Mutations in an antibody Fv designed against Doc toxin

The binder covered a patch of strands and charged loops on the Sphingomonas Doc (death on curing) toxin. All structures and binding changes described here were computed, not measured in the laboratory.

Target sequence: MKQLRWSRDARSDMSAIDAYYRPRNIPFAQRVLAQAVAAGRMLQQHPQAGQMIDDEGLRKWRVARTPYILLYRDTGTLLHIVRVMHAAQDWQSELP

Starting design: VH: QVQLVQSGAEVKKPGSSVKVSCKASGYTSDDLRINWVRQAPGQGLEWMGRVLLEEGSTDYAEKFKKRVTITADKSTSTAYMELSSLRSEDTAVYYCARLRYTRFYFGYWGQGTLVTVSS VL: EIVLTQSPDFQSVTPKEKVTITCSANSAVRRIYWYQQKPDQSPKLWVHGTSNLESGVPSRFSGSGSGTDFTLTINSLEAEDAATYYCHHARASGSTFGGGTKVEIK

Predicted structure:
């Protein structure tokens, strides 16, 4: 019964990535969208799969075959994708 | 841009209850977790609990667990903190806040709500 | 339950001198957050994740520590730094604040 939800911020992140890459590299833009959706569905079934990265239960998961990471929470009834970020920017988060 | 706006000051008698509201004005994120923190006059900060605004799930500090109820109304983007069986030592400023634990979030504090408990 | 003990409760310090505030946990914690609060104002996050200064925080501030012992330092006190400072720790199920350290200009 866990619902999968993409936050407004996460949808905006995906839109920005797509807007940048679609005119530059359509196959890459398509892969990012497809792999991010697939990752979200996997996390819906396996919410503990990602590494916890803050003190309040935020987790990260690498989007396969892309340089992107999903940031997400499991609130019990909700699998909430909070952000989509480039792995190079992962250093700037409060990772352990 | 984003603000947490609290209800106004209240004067209450011992034994009564108070319900303080906290509206997220201009906020568009649905990962908003609202914390309640109080501060008695001349004293330190005391975390009471929190709520995920979108879902209503809560965590409570053990000290307050039996007397506090924190709720959320996602349709109005408002969190509520109700403290029952008030005593004089509950006189404090009550803050709502988004506390920041990663660099991806900005924190914000409400303006505070003074609750005075006196006979 | 994590308990954070700050020391000292109060210091009156001559301008330009160093201020040191400590925060001790009753068991190891991963990291500490520092807040600044001036009279009649809401607290402001000052140091994120033990040692990362928030935007706009002067470089005279620094945070350090690990395990059970953490420190906030002001290497040359300015008048605007007079405030109360709180350490803070969070876990997935809740959080806690230290008792605070009031810093005044002598």
């Amino acid at each position: 019964m866990k619902q999968l939800r993409w936050s407004r911020d996460a949808r905006s992140d995906m839109s920005a990535i797509d807007a940048y890459y679609r005119p530059r590299n359509i196959p890459f833009a398509q892969r990012v969208l497809a792999q991010a959706v697939a990752a979200g569905r996997m996390l819906q079934q396996h919410p503990q799969a990602g590494q916890m990265i803050d003190d309040e239960g935020l987790r990260k998961w690498r989007v396969a075959r892309t340089p992107y990471i999903l940031l997400y929470r499991d609130t019990g009834t909700l699998l909430h994708i909070v952000r989509v970020m480039h792995a190079a920017q992962d250093w700037q988060s409060e990772l352990p | 841009q984003v603000q947490l706006v609290q209800s106004g000051a209240e004067v209450k008698k011992p034994g009564s209850s108070v319900k303080v509201s906290c509206k997220a004005s201009g906020y568009t994120s649905d990962d908003l977790r609202i914390n309640w923190v109080r501060q008695a006059p001349g004293q330190g900060l005391e975390w009471m609990g929190r709520v995920l605004l979108e879902e209503g799930s809560t965590d409570y500090a053990e000290k307050f667990k039996k007397r506090v109820t924190i709720t959320a109304d996602k349709s109005t983007s408002t969190a509520y903190m109700e403290l029952s069986s008030l005593r004089s030592e509950d006189t404090a400023v009550y803050y709502c806040a988004r506390l920041r634990y990663t660099r991806f979030y900005f924190g914000y504090w409400g303006q505070g709500t003074l609750v005075t408990v006196s006979s | 339950e994590i308990v954070l003990t700050q020391s000292p409760d109060f210091q009156s310090v001559t301008p330009k001198e160093k201020v040191t505030i400590t925060c001790s946990a009753n068991s190891a914690v991963r990291r500490i957050y520092w807040y600044q609060q001036k009279p009649d104002q809401s607290p402001k996050l000052w140091v994120h994740g033990t040692s990362n200064l928030e935007s706009g925080v002067p470089s005279r501030f620094s945070g350090s520590g690990s395990g059970t012992d953490f420190t906030l330092t002001i290497n040359s006190l300015e008048a605007e730094d007079a405030a109360t400072y709180y350490c803070h720790h969070a876990r997935a199920s809740g959080s806690t604040f230290g008792g605070g350290t009031k810093v005044e200009i002598k």

Binder residues are marked VH or VL and numbered sequentially along each chain; unmarked residues belong to the target. Each mutant was compared with the reference, the best design so far, initially the starting Fv.

1. VH D30G+N35H changed VH Asp30, which lay against Ser7, and VH Asn35, which grazed Glu56. The mutant was predicted to be far less able to bind. It could not be placed reliably; glycine may have loosened CDR-H1, or histidine crowded its base.

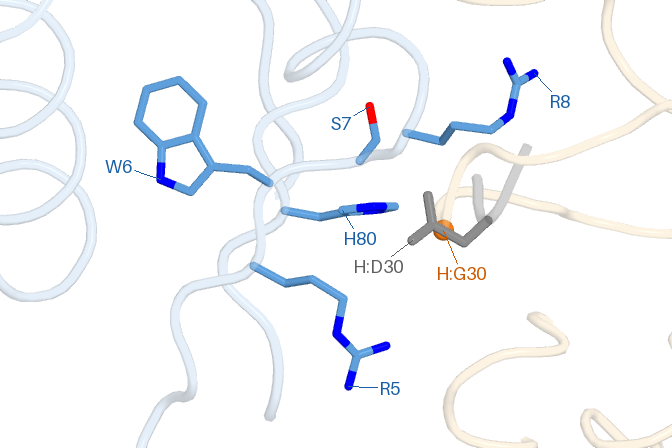
VH D30G near Ser7 and Arg8, overlaid on the reference pose, with the old side chain gray, the new orange and target residues blue. The close-ups each come from a single predicted structure, whose polar contacts are dashed; the text goes by what most predictions agree on, which may be fewer bonds.

2. VH R33G+R103N + VL R91S replaced arginines that, respectively, formed salt bridges with Glu56 and Glu94 and brushed Asp55 and Glu56. Computed binding appeared severely compromised. No dependable pose emerged, perhaps because so much positive charge facing acidic loops was removed at once.

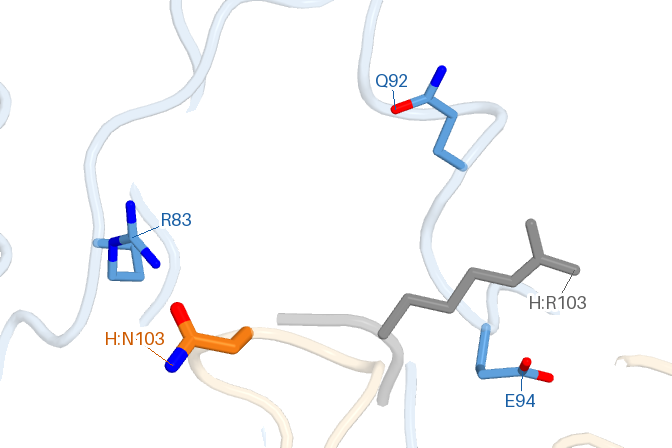
VH R103N near Gln92 and Glu94, overlaid on the reference pose.

3. VH L52Y+E55D+F104W altered VH Leu52 and VH Glu55, both lightly touching Thr75, and VH Phe104, which rested on Leu71 and Met85. Predicted binding was greatly diminished. The docking became uncertain, leaving these conservative or aromatic substitutions without a structural explanation.

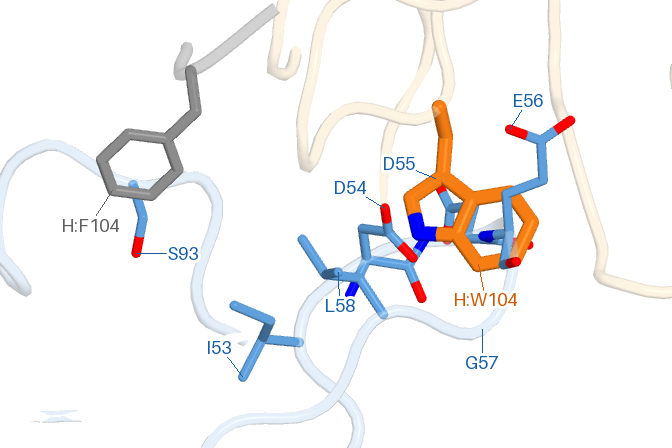
VH F104W near Asp54 and Leu58, overlaid on the reference pose.

4. VH D30S+D31E + VL A92G involved VH Asp30 beside Ser7, the salt bridge from VH Asp31 to Arg73, and the backbone hydrogen bond from VL Ala92 to Asp55. The mutant was expected to attach much less firmly. Its contacts were unresolved, but a longer acid might have misaligned the bridge.

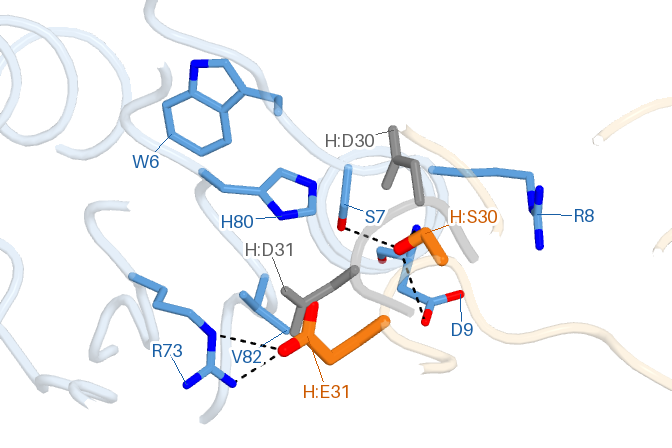
VH D30S+D31E with Ser7, Arg73 and Val82.

5. VH E54F+F104Q + VL R30L replaced VH Glu54, just reaching Arg5, VH Phe104 on Leu71 and Met85, and VL Arg30, skimming Asp54, Asp55 and Pro96. The modelled interaction was strongly disfavoured. No convincing complex formed; polar glutamine plausibly suited the hydrophobic patch poorly, although two charges were also lost.

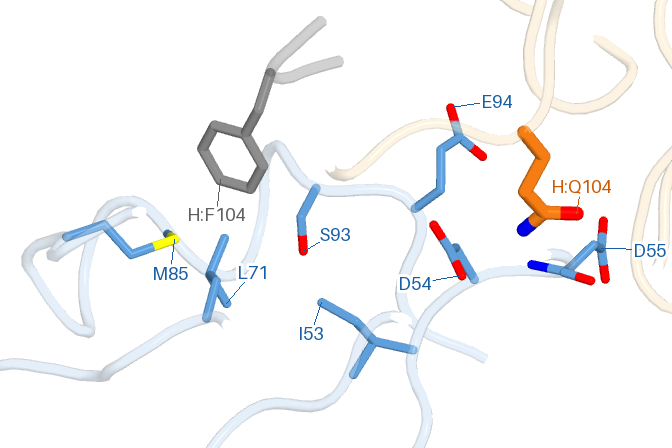
VH F104Q near Leu71 and Met85, overlaid on the reference pose.

6. VH L52Y+F104W + VL A90S enlarged the residues facing Thr75 and the Leu71/Met85 patch, and added a hydroxyl at VL Ala90, which grazed Asp55. Predicted affinity fell. With the pose in doubt, no single mutation could be blamed.

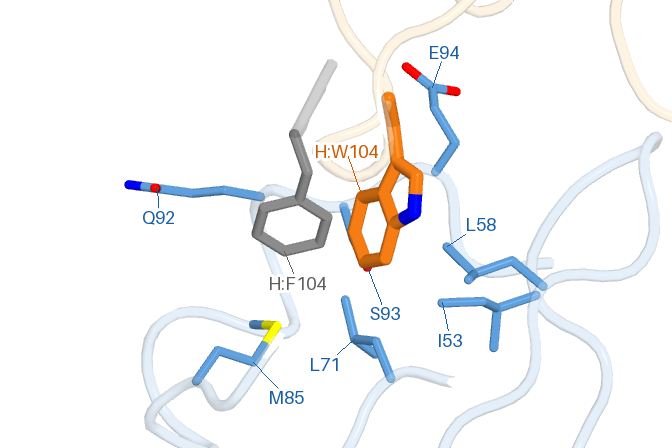
VH F104W near Leu71 and Met85, overlaid on the reference pose.

7. VH D30F+R33E+N35S changed the CDR-H1 residues meeting Ser7 and Glu56, including VH Arg33, which paired with Glu56 but sat near the like-charged Arg73. The Fv was predicted to be much less able to bind. Placement was unreliable, though repulsion between VH Glu33 and Glu56 was a reasonable suspect.

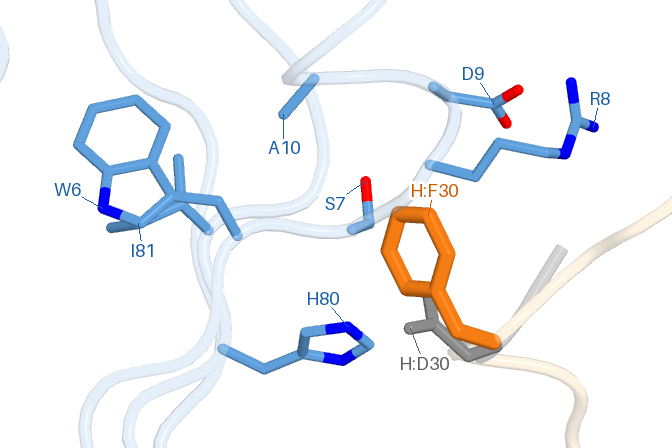
VH D30F near Ser7 and Arg8, overlaid on the reference pose.

8. VH L52Y + VL A90S modified the faint contacts with Thr75 and Asp55. In the model, binding appeared badly compromised. The loss exceeded that of mutant 6, hinting that VH Trp104 had softened it, although neither mutant had a trustworthy pose.

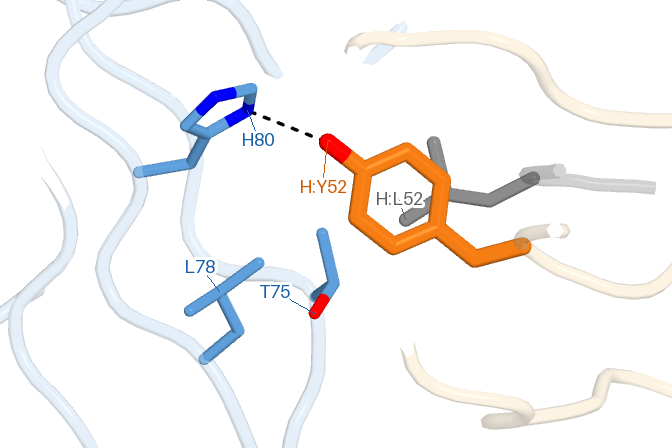
VH L52Y with Thr75, Leu78 and His80.

9. VH D30N+Y101H+T102I replaced residues lying against Ser7, Glu56 and Asp54, respectively. Computed binding was diminished. New contacts could not be assigned; a hydrophobic isoleucine may have been ill suited beside Asp54.

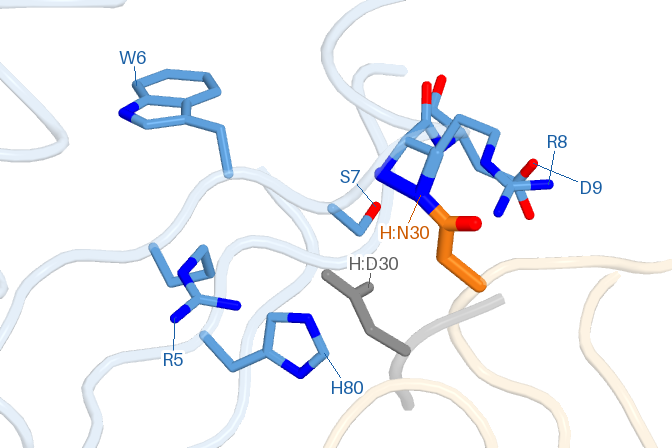
VH D30N with Ser7, Arg8 and Asp9.

10. VH S29N+L52F + VL A92L altered VH Ser29, near Arg8 and Asp9, VH Leu52, near Thr75, and VL Ala92, whose backbone bonded to Asp55. Attachment was predicted to be far less firm. The complex was poorly defined, but leucine might have crowded that close backbone approach.

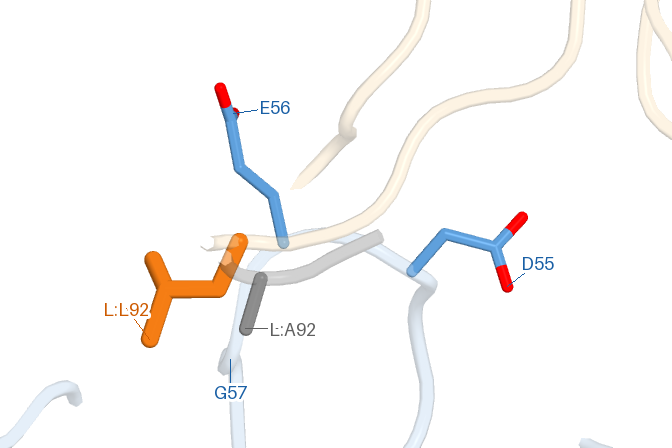
VL A92L near Asp55 and Glu56, overlaid on the reference pose.

11. VH E55D+R100V shortened VH Glu55, which skimmed Thr75, Thr77 and Leu78, and replaced VH Arg100, which had no persistent target contact. The predicted interaction was heavily disfavoured. No settled pose was found, and the slight original contacts did not explain the loss.

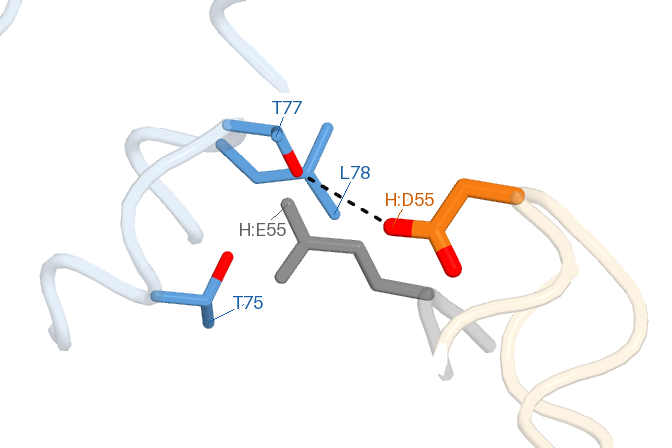
VH E55D with Thr75, Thr77 and Leu78.

12. VH N35K + VL R31Y+G49D changed VH Asn35 beside Glu56, VL Arg31, salt-bridged to Asp55, and VL Gly49 beside Glu94. Modelled affinity dropped. The geometry was uncertain, but losing the bridge and placing an acid near Glu94 were plausible costs. The starting Fv remained the reference.

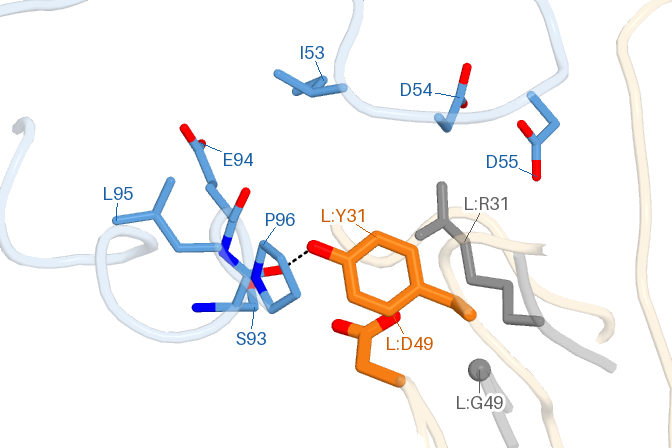
VL R31Y+G49D with Asp55 and Glu94.

13. VH E55D + VL A90S combined mutations at marginal contacts, with Thr75, Thr77 and Leu78 for the first and Asp55 for the second. The mutant was predicted to be better able to bind and became the reference. VH Asp55 hydrogen-bonded to both threonines and lay against Leu78, while VL Ser90 hydrogen-bonded to Glu56. These short polar side chains may have anchored separate loops of the target together, since each had fared poorly in other combinations.

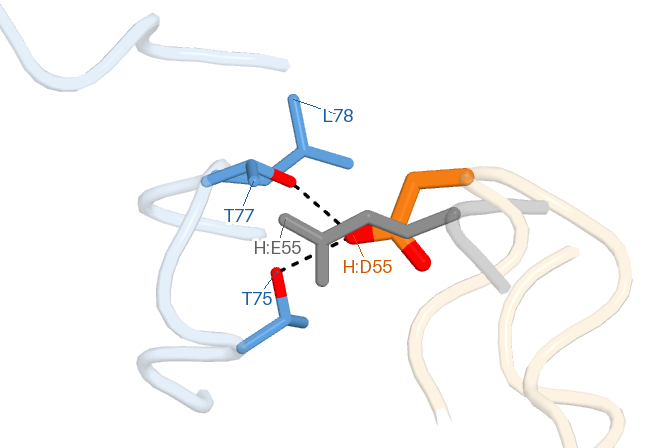
VH E55D with Thr75, Thr77 and Leu78.

14. VH L52Y+F104W+F106K changed VH Leu52, now resting on Thr75, VH Phe104, on Leu71 and Met85, and VH Phe106, which made no lasting target contact. Computed binding appeared greatly boosted, and all three mutations were carried forward. VH Tyr52 lay against Arg73, Thr75 and His80 and hydrogen-bonded to His80, VH Trp104 kept the hydrophobic contacts, and VH Lys106 stayed clear of the target. Hydrogen bonds from VH Tyr27 and VH Tyr105 to Asp9 disappeared. The larger rings probably covered the strands more fully, but given mutants 3 and 6, they seemed to need the combined polar anchors, the lysine, or both.

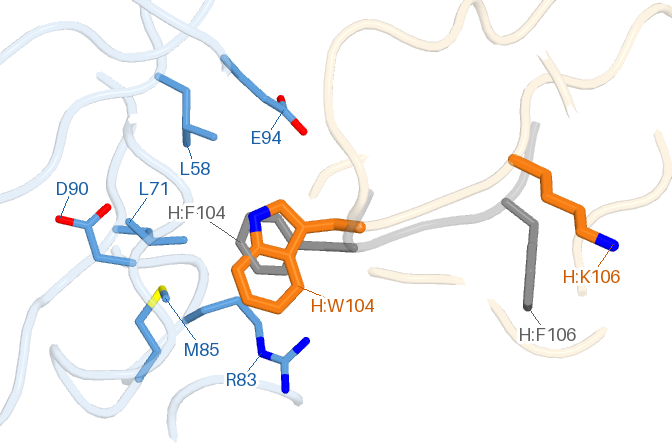
VH F104W+F106K with Leu58, Leu71, Arg83 and Met85.

15. VH R33Y+R100V+G107P replaced VH Arg33, still paired with Glu56 and close to Arg73, and two CDR-H3 residues without stable target contacts. Predicted binding was enhanced, and the mutant became the reference. VH Tyr33 lay against Glu56 and Arg73, VH Val100 met Asp55 and Glu56, and VH Pro107 remained out of contact. VH Ser57 gained a hydrogen bond to Thr75, while CDR-H1 contacts with Arg8 were lost. Tyrosine may have relieved repulsion from Arg73 while covering Glu56, which glycine could not cover and glutamate would repel, though no mutation was isolated.

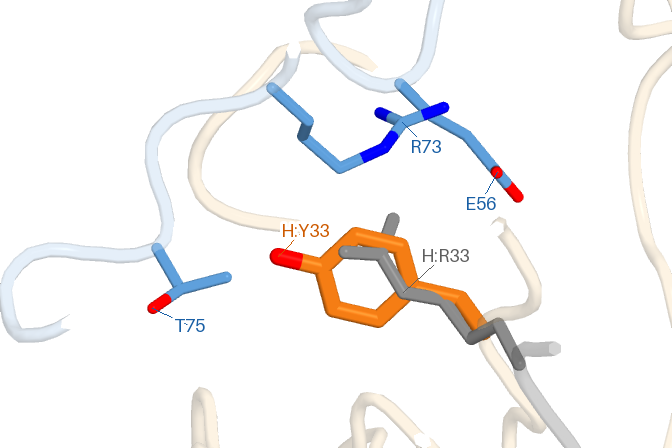
VH R33Y with Glu56, Arg73 and Thr75.

Mutant 15 was the best design overall, with a confidently modelled interface and predicted binding far above that of the starting Fv. It carried VH R33Y+L52Y+E55D+R100V+F104W+F106K+G107P + VL A90S.

Final design: VH: QVQLVQSGAEVKKPGSSVKVSCKASGYTSDDLYINWVRQAPGQGLEWMGRVYLEDGSTDYAEKFKKRVTITADKSTSTAYMELSSLRSEDTAVYYCARLVYTRWYKPYWGQGTLVTVSS VL: EIVLTQSPDFQSVTPKEKVTITCSANSAVRRIYWYQQKPDQSPKLWVHGTSNLESGVPSRFSGSGSGTDFTLTINSLEAEDAATYYCHHSRASGSTFGGGTKVEIK

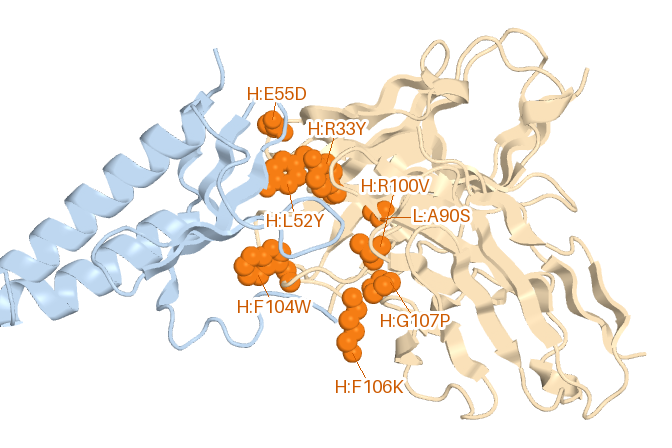
The final complex, with the target pale blue, the binder pale orange and the mutated side chains as orange spheres.

Around the target's Asp55 and Glu56, the predictions favoured positive charges and hydrogen-bonding groups: VL Arg31, VL Tyr33, VL Ser90 and the VL Arg91 backbone served Asp55, while VH Arg98 paired with Glu56 and VH Val100 lay against both. Across the strands they favoured large aromatics, with VH Trp104 finally on Leu58, Leu71, Val82 and Arg83, VH Tyr52 at His80, and neutral VH Tyr33 between Glu56 and Arg73. Short polar residues, VH Asp55 and VH Ser57, suited Thr75 and Thr77, while the acids VH Asp31 and VH Glu54 paired with Arg73 and Arg5.

The predictions argued against adding acids opposite Glu56 or Glu94, removing the bridge to the target's Asp55, putting a small polar residue at VH 104, and replacing VH Asp30 or VL Ala92, although each was tested only alongside other mutations. Context mattered throughout, since several mutations in the final design had first appeared in mutants predicted to bind worse.